# Mutating a minibinder against a Bacteroidales pyrophosphokinase

The target is 2-amino-4-hydroxy-6-hydroxymethyldihydropteridine pyrophosphokinase from Bacteroidales.

Target sequence: MKTTANVQTSQNSSRKNKVFLALGSNLGDRDALLDAAEALIGRRVGKIVAKSSRFENPAAGFKSDNDFLNEAIEVATVLSPQSLLSEINGIERCLGRERKSMACEYHDRTMDIDIIYYGDAIINEPQLVVPHPRMAERMFVLQPLNEIAPGFVHPLLHRTSSELLASLQSG

Starting binder sequence: PPRRFDPALAQTADSVLAAYDEEVEQSGDDDEARIEGAEAFRRIADRLGRRMERSGNTAEARRFTREMEARVRRFRRQQ

All structures and binding outcomes here are predicted from modelled complexes, not measured.

## Mutant 1

What do A8F, L9D, S15N and I44T do to the starting binder?

Result: Predicted affinity falls sharply. In the starting design, A8 and L9 rest on the target's L27–D29 loop, S15 hydrogen-bonds to the backbone of target L95, and I44 lies against target A32, D35 and A36. The mutant has no reliable pose, so its contacts are unknown. Charge at position 9 and polarity at 44 may spoil nonpolar packing.

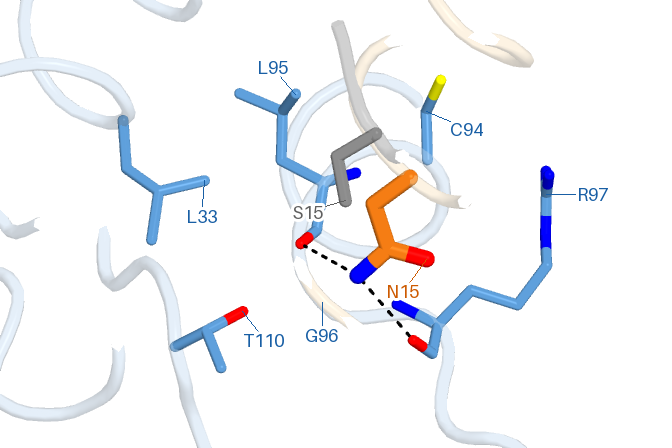
S15N near target C94, L95 and G96, with the old side chain gray, the new one orange and target residues blue. Here and below, any dashes link polar atoms that lie close in one sampled model; the discussion ignores those that don't recur across predictions.

## Mutant 2

How does the binder fare with T12H and A19T in its first helix?

Result: It underperforms badly in silico. T12 originally hydrogen-bonds to the backbone of target D29 and touches target L33, while A19 meets target L40. Both replacements are bulkier and may crowd the helix, though no dependable complex emerges to show this.

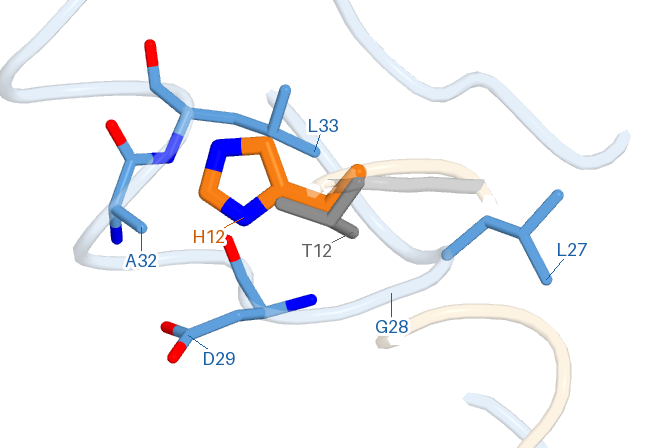
T12H laid onto the earlier pose, beside target D29 and L33.

## Mutant 3

What happens with S15Y and A19E?

Result: The pair is computed to be highly unfavorable. The mutant cannot be placed with confidence. A large ring and a charge replace small residues facing target L95 and L40, plausibly a poor match for these leucines.

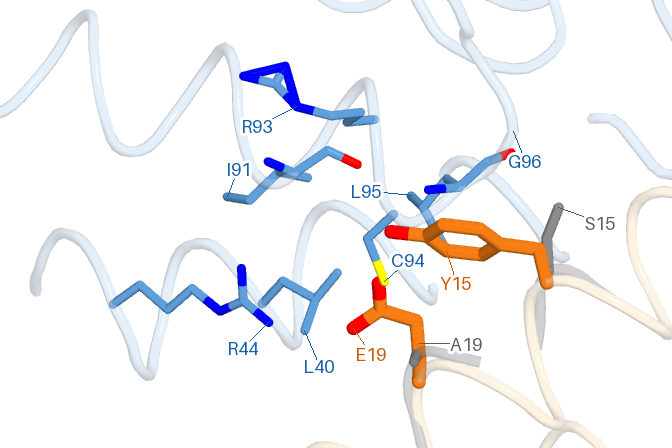
S15Y and A19E laid onto the earlier pose, near target L40, C94 and L95.

## Mutant 4

What is the effect of Q11N and R34H?

Result: The mutations are predicted to diminish binding. Binder position 11 only grazes the target either way. H34 forms a hydrogen bond to target R43, which R34 hardly reached. However, binder A33 loses its backbone hydrogen bond to R43, and binder E23 loses its packing against target L40 and its salt bridge to target R44. These losses may outweigh the gain.

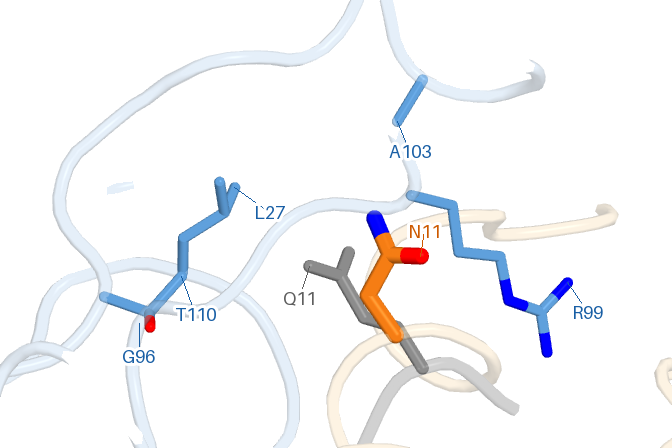
Q11N near target G96, R99 and A103.

## Mutant 5

How do S15R and N57Q change the picture?

Result: The modelled interface deteriorates greatly. R15 lies against target L95 and G96 and forms a salt bridge with target E98, but the serine's hydrogen bond to the L95 backbone is gone. Binder position 57, in a loop, has no lasting contact in either form. The small hydroxyl may suit this site better than a long, charged side chain.

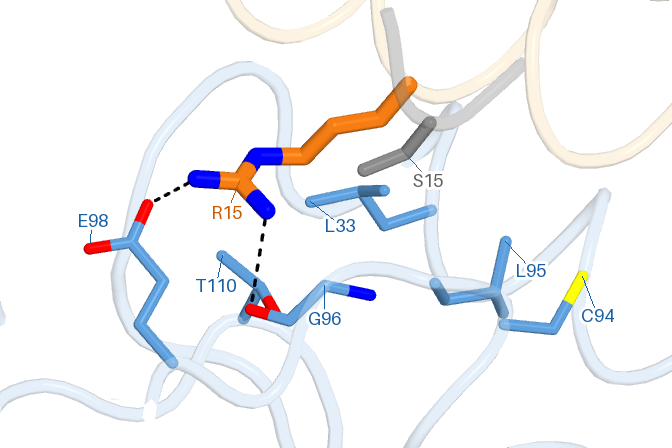
S15R near target L95, G96 and E98.

## Mutant 6

What comes of combining A8P, S15D, R34T and I44V?

Result: Predicted affinity drops steeply. The modelling settles on no trustworthy pose. Proline could distort the first helix near target L27, aspartate lacks the hydroxyl that bonds to target L95, and valine offers target A32 and A36 less surface. Their separate effects are unknown.

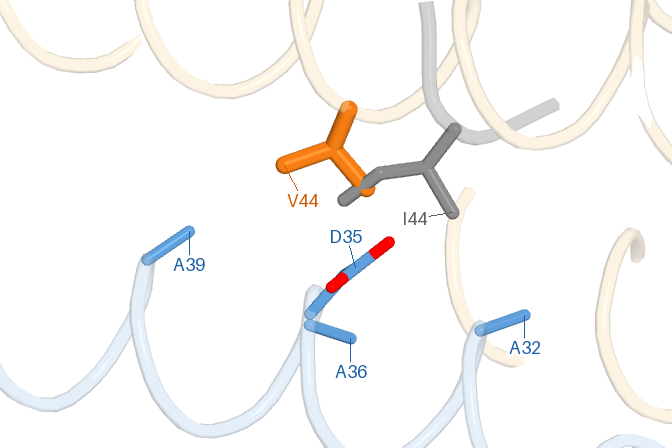
I44V beside target A32, D35 and A36.

## Mutant 7

Where do F5Y and L48H leave the binder?

Result: The mutant outperforms the start in silico and becomes the best design so far. L48, in the second helix, simply rests against target D29. H48 keeps that contact and adds a hydrogen bond, and a polar ring is a plausible partner for a carboxylate. Binder position 5, in a loop, has no stable contact before or after, although its contribution cannot be excluded. Both mutations carry forward.

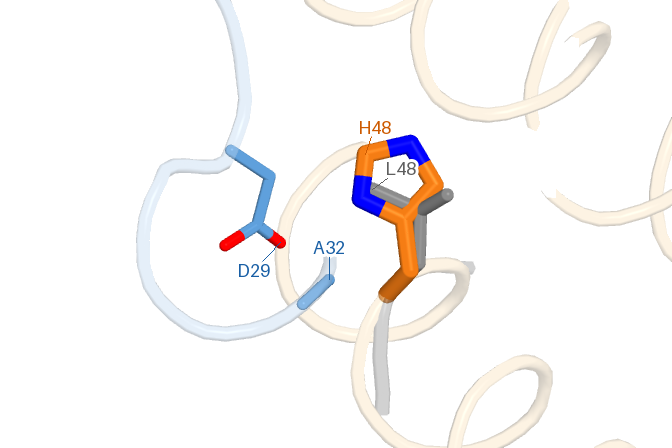
L48H beside target D29 and A32.

## Mutant 8

What if the binder now takes L9V and D29Q?

Result: The changes are predicted to diminish binding severely. L9 covers target G28 and D29, whereas the shorter valine only brushes G28. The binder's own D29, in a loop, trades its salt bridge with target R43 for a neutral hydrogen bond. New contacts from binder H48 to target A32 and binder R51 to target D31 apparently do not compensate.

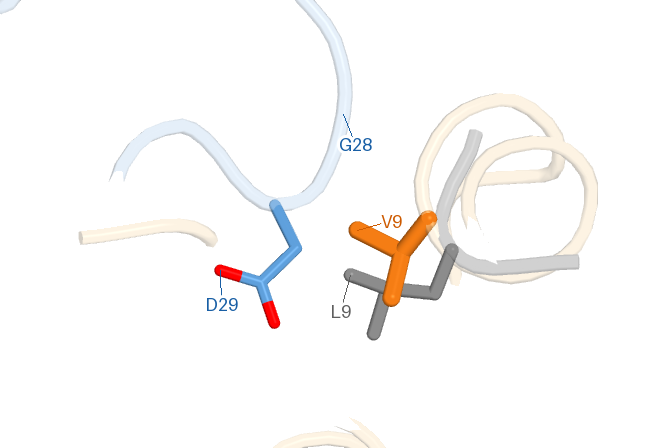
L9V beside target G28 and D29.

## Mutant 9

How do Q11K and A19I compare with the best design so far?

Result: They are computed to be strongly unfavorable. K11 swaps glutamine's contact with target R97 for a salt bridge to target E98, and I19 reaches target C94 and L95 as well as L40. Meanwhile, binder S15 loses its hydrogen bond and packing with L95, and binder E22 leaves C94. The larger isoleucine may push its neighbors off the surface.

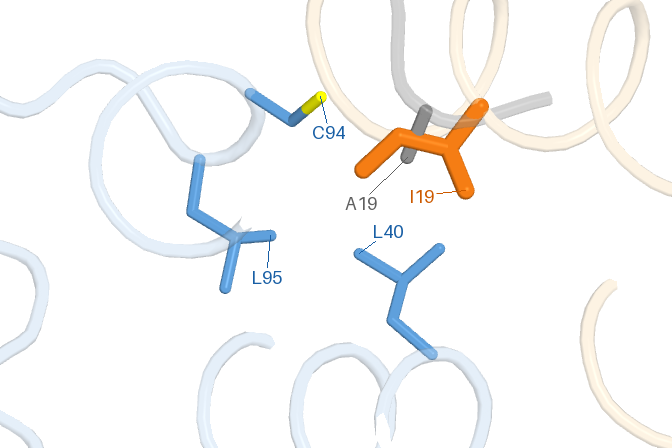
A19I among target L40, C94 and L95.

## Mutant 10

What follows from E22D, E23Y, Q26H and T58E?

Result: The modelled interface improves, making this the best design so far. D22 keeps the salt bridge to target R44 and the contact with target C94, and now also nestles against target L40 and R44. Y23 gives up glutamate's salt bridges to target R43 and R44 but lies across target A39, L40 and R43, a surface that could suit an aromatic ring. H26 newly meets target R44, while binder position 58 stays out of contact.

Elsewhere, binder D30 gains a salt bridge to target R43, binder A33 loses its backbone bond to that arginine, and binder F41 leaves target L40. No single mutation can take the credit, and all four carry forward.

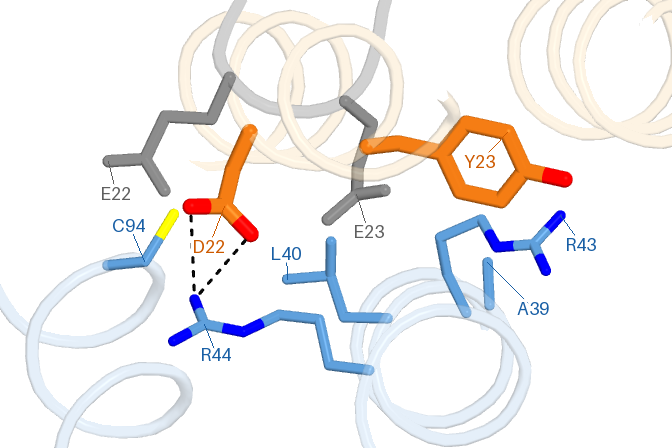
E23Y and E22D near target A39, L40, R43, R44 and C94.

## Mutant 11

What do D22Y and F41I bring?

Result: Predicted affinity falls a long way. Y22 touches target C94 and C104 but lacks aspartate's salt bridge to target R44. I41 makes no lasting contact, whereas F41 sits on target A36 and A39. The binder shifts, gaining some contacts along its first helix while L9, A19 and Y23 part from target G28, L40 and A39, respectively. The acid and the ring may both help hold the earlier pose.

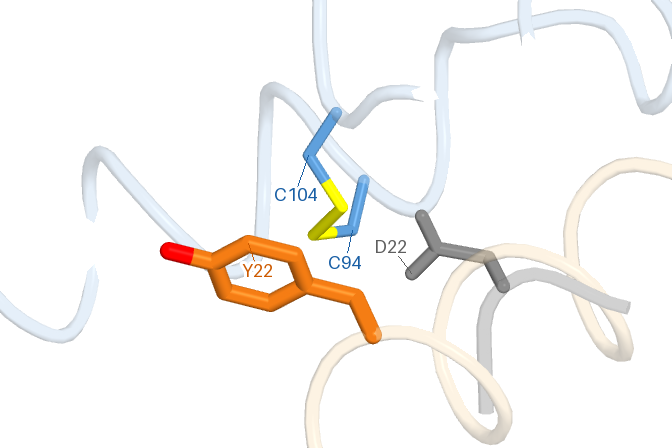
D22Y near target C94 and C104, with the old binder laid onto the new pose.

## Mutant 12

How does the design respond to A18R and Y23R?

Result: It underperforms by a wide margin in silico. A18 only skims target C94, but Y23 rests on target A39, L40 and R43. Neither new arginine holds a contact, the pose moves, and binder L9 leaves target G28. Losing the ring and adding positive charge near target R43 and R44 could explain the move.

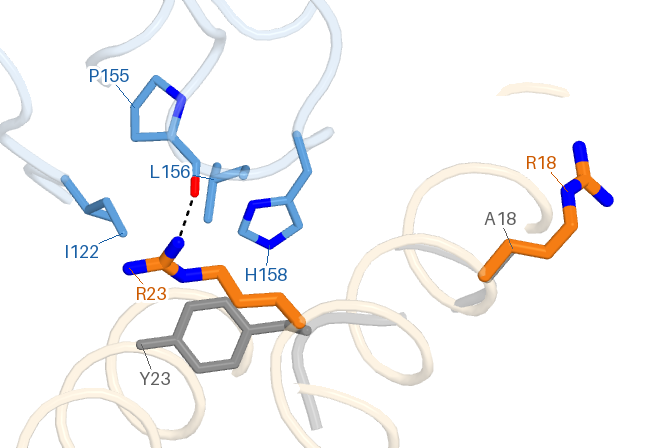
Y23R and A18R with target I122, P155, L156 and H158, the old binder laid onto the new pose.

## Mutant 13

What about D22S, Y23K, D30L and F41Y?

Result: The set is computed to be very unfavorable. No convincing pose is found. The mutations remove the acids paired with target R44 and R43, put a positive lysine in place of the ring beside R43, and add a hydroxyl near target A36. Poorer charge matching is a likely contributor.

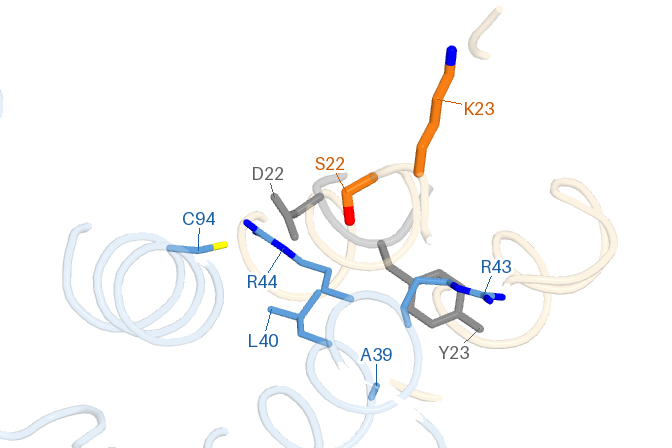
D22S and Y23K laid onto the earlier pose, near target L40, R43 and R44.

## Mutant 14

What is the outcome of Y23V and F41Y?

Result: The modelled interface deteriorates markedly. V23 still touches target L40 and R43 but no longer reaches A39. Y41 keeps phenylalanine's contacts and adds a hydrogen bond to the backbone of target A36, and binder D14 gains a salt bridge to target R99. Yet binder D22 stops packing against target R44 and C94, and binder H26 leaves R44. Looser packing at this end of the first helix may outweigh the new bonds.

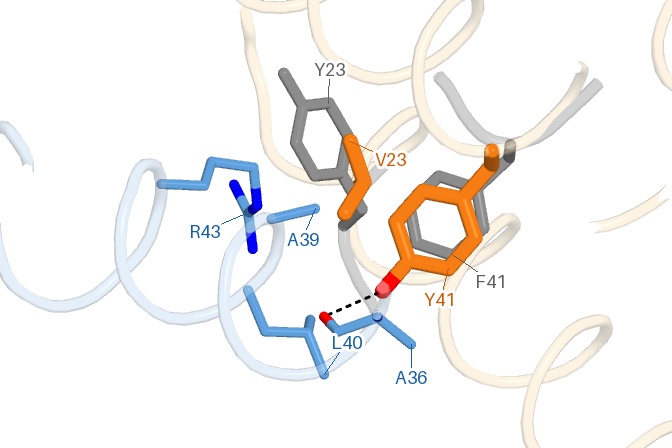
Y23V and F41Y near target A36, A39, L40 and R43.

## Mutant 15

What results from Y23R, A33P, I44L and R47Q?

Result: They are predicted to diminish binding drastically. The complex is too uncertain to show new contacts. Arginine again replaces the ring beside target R43, and proline replaces an alanine touching that same residue. Leucine reshapes the side chain facing target A32 and A36, and glutamine cannot keep R47's salt bridge to target D35. Any of these could contribute.

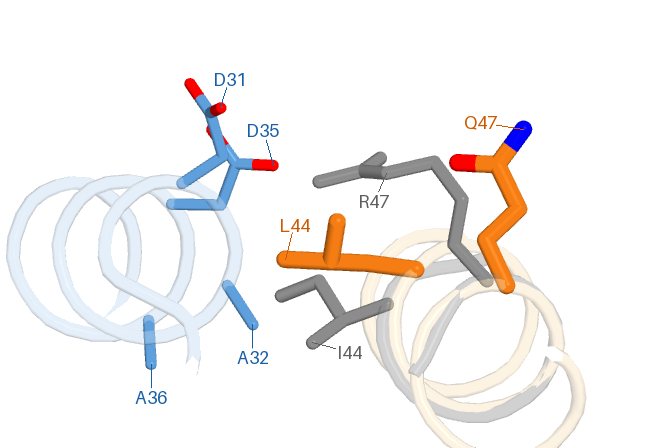
R47Q and I44L laid onto the earlier pose, near target A32, D35 and A36.

## What does this target want from a binder?

The best design overall is mutant 10, which carries F5Y, E22D, E23Y, Q26H, L48H and T58E. It outperforms the start in silico, and its interface is predicted with confidence.

Final binder sequence: PPRRYDPALAQTADSVLAAYDDYVEHSGDDDEARIEGAEAFRRIADRHGRRMERSGNEAEARRFTREMEARVRRFRRQQ

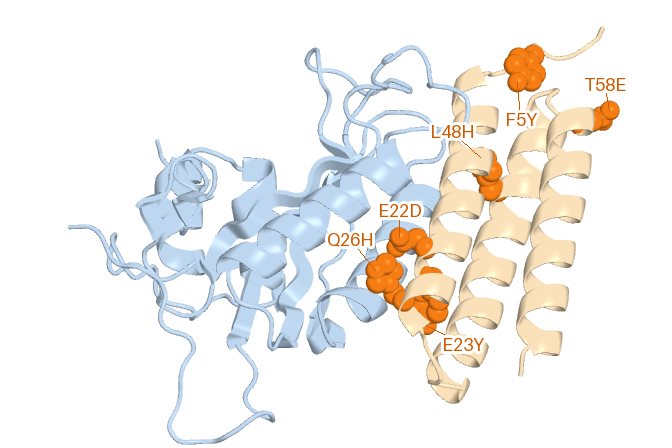
The final complex, with the target pale blue, the binder pale orange and side chains that differ from the start as orange spheres.

Because mutations were always tested in groups, the preferences at single positions are inferences. Along the binder's first helix, the predictions favor A8 and L9 against the target's L27–D29 loop, small hydroxyl residues at 12 and 15 for the backbones of target D29 and L95, and alanine at 19 against target L40. Around target R43 and R44, they favor acids at binder positions 22 and 30, tyrosine at 23 and histidine at 26.

On the second helix, the predictions favor F41 and I44 over the target's alanine-rich surface, R47 opposite target D35, and H48 and R51 around target D29.

They disfavor extra bulk at binder positions 12, 15 and 19, positive charge at 23, and removal of the acids facing the target's arginines. They also give no support to adding a hydrogen bond or salt bridge at the cost of the surrounding packing.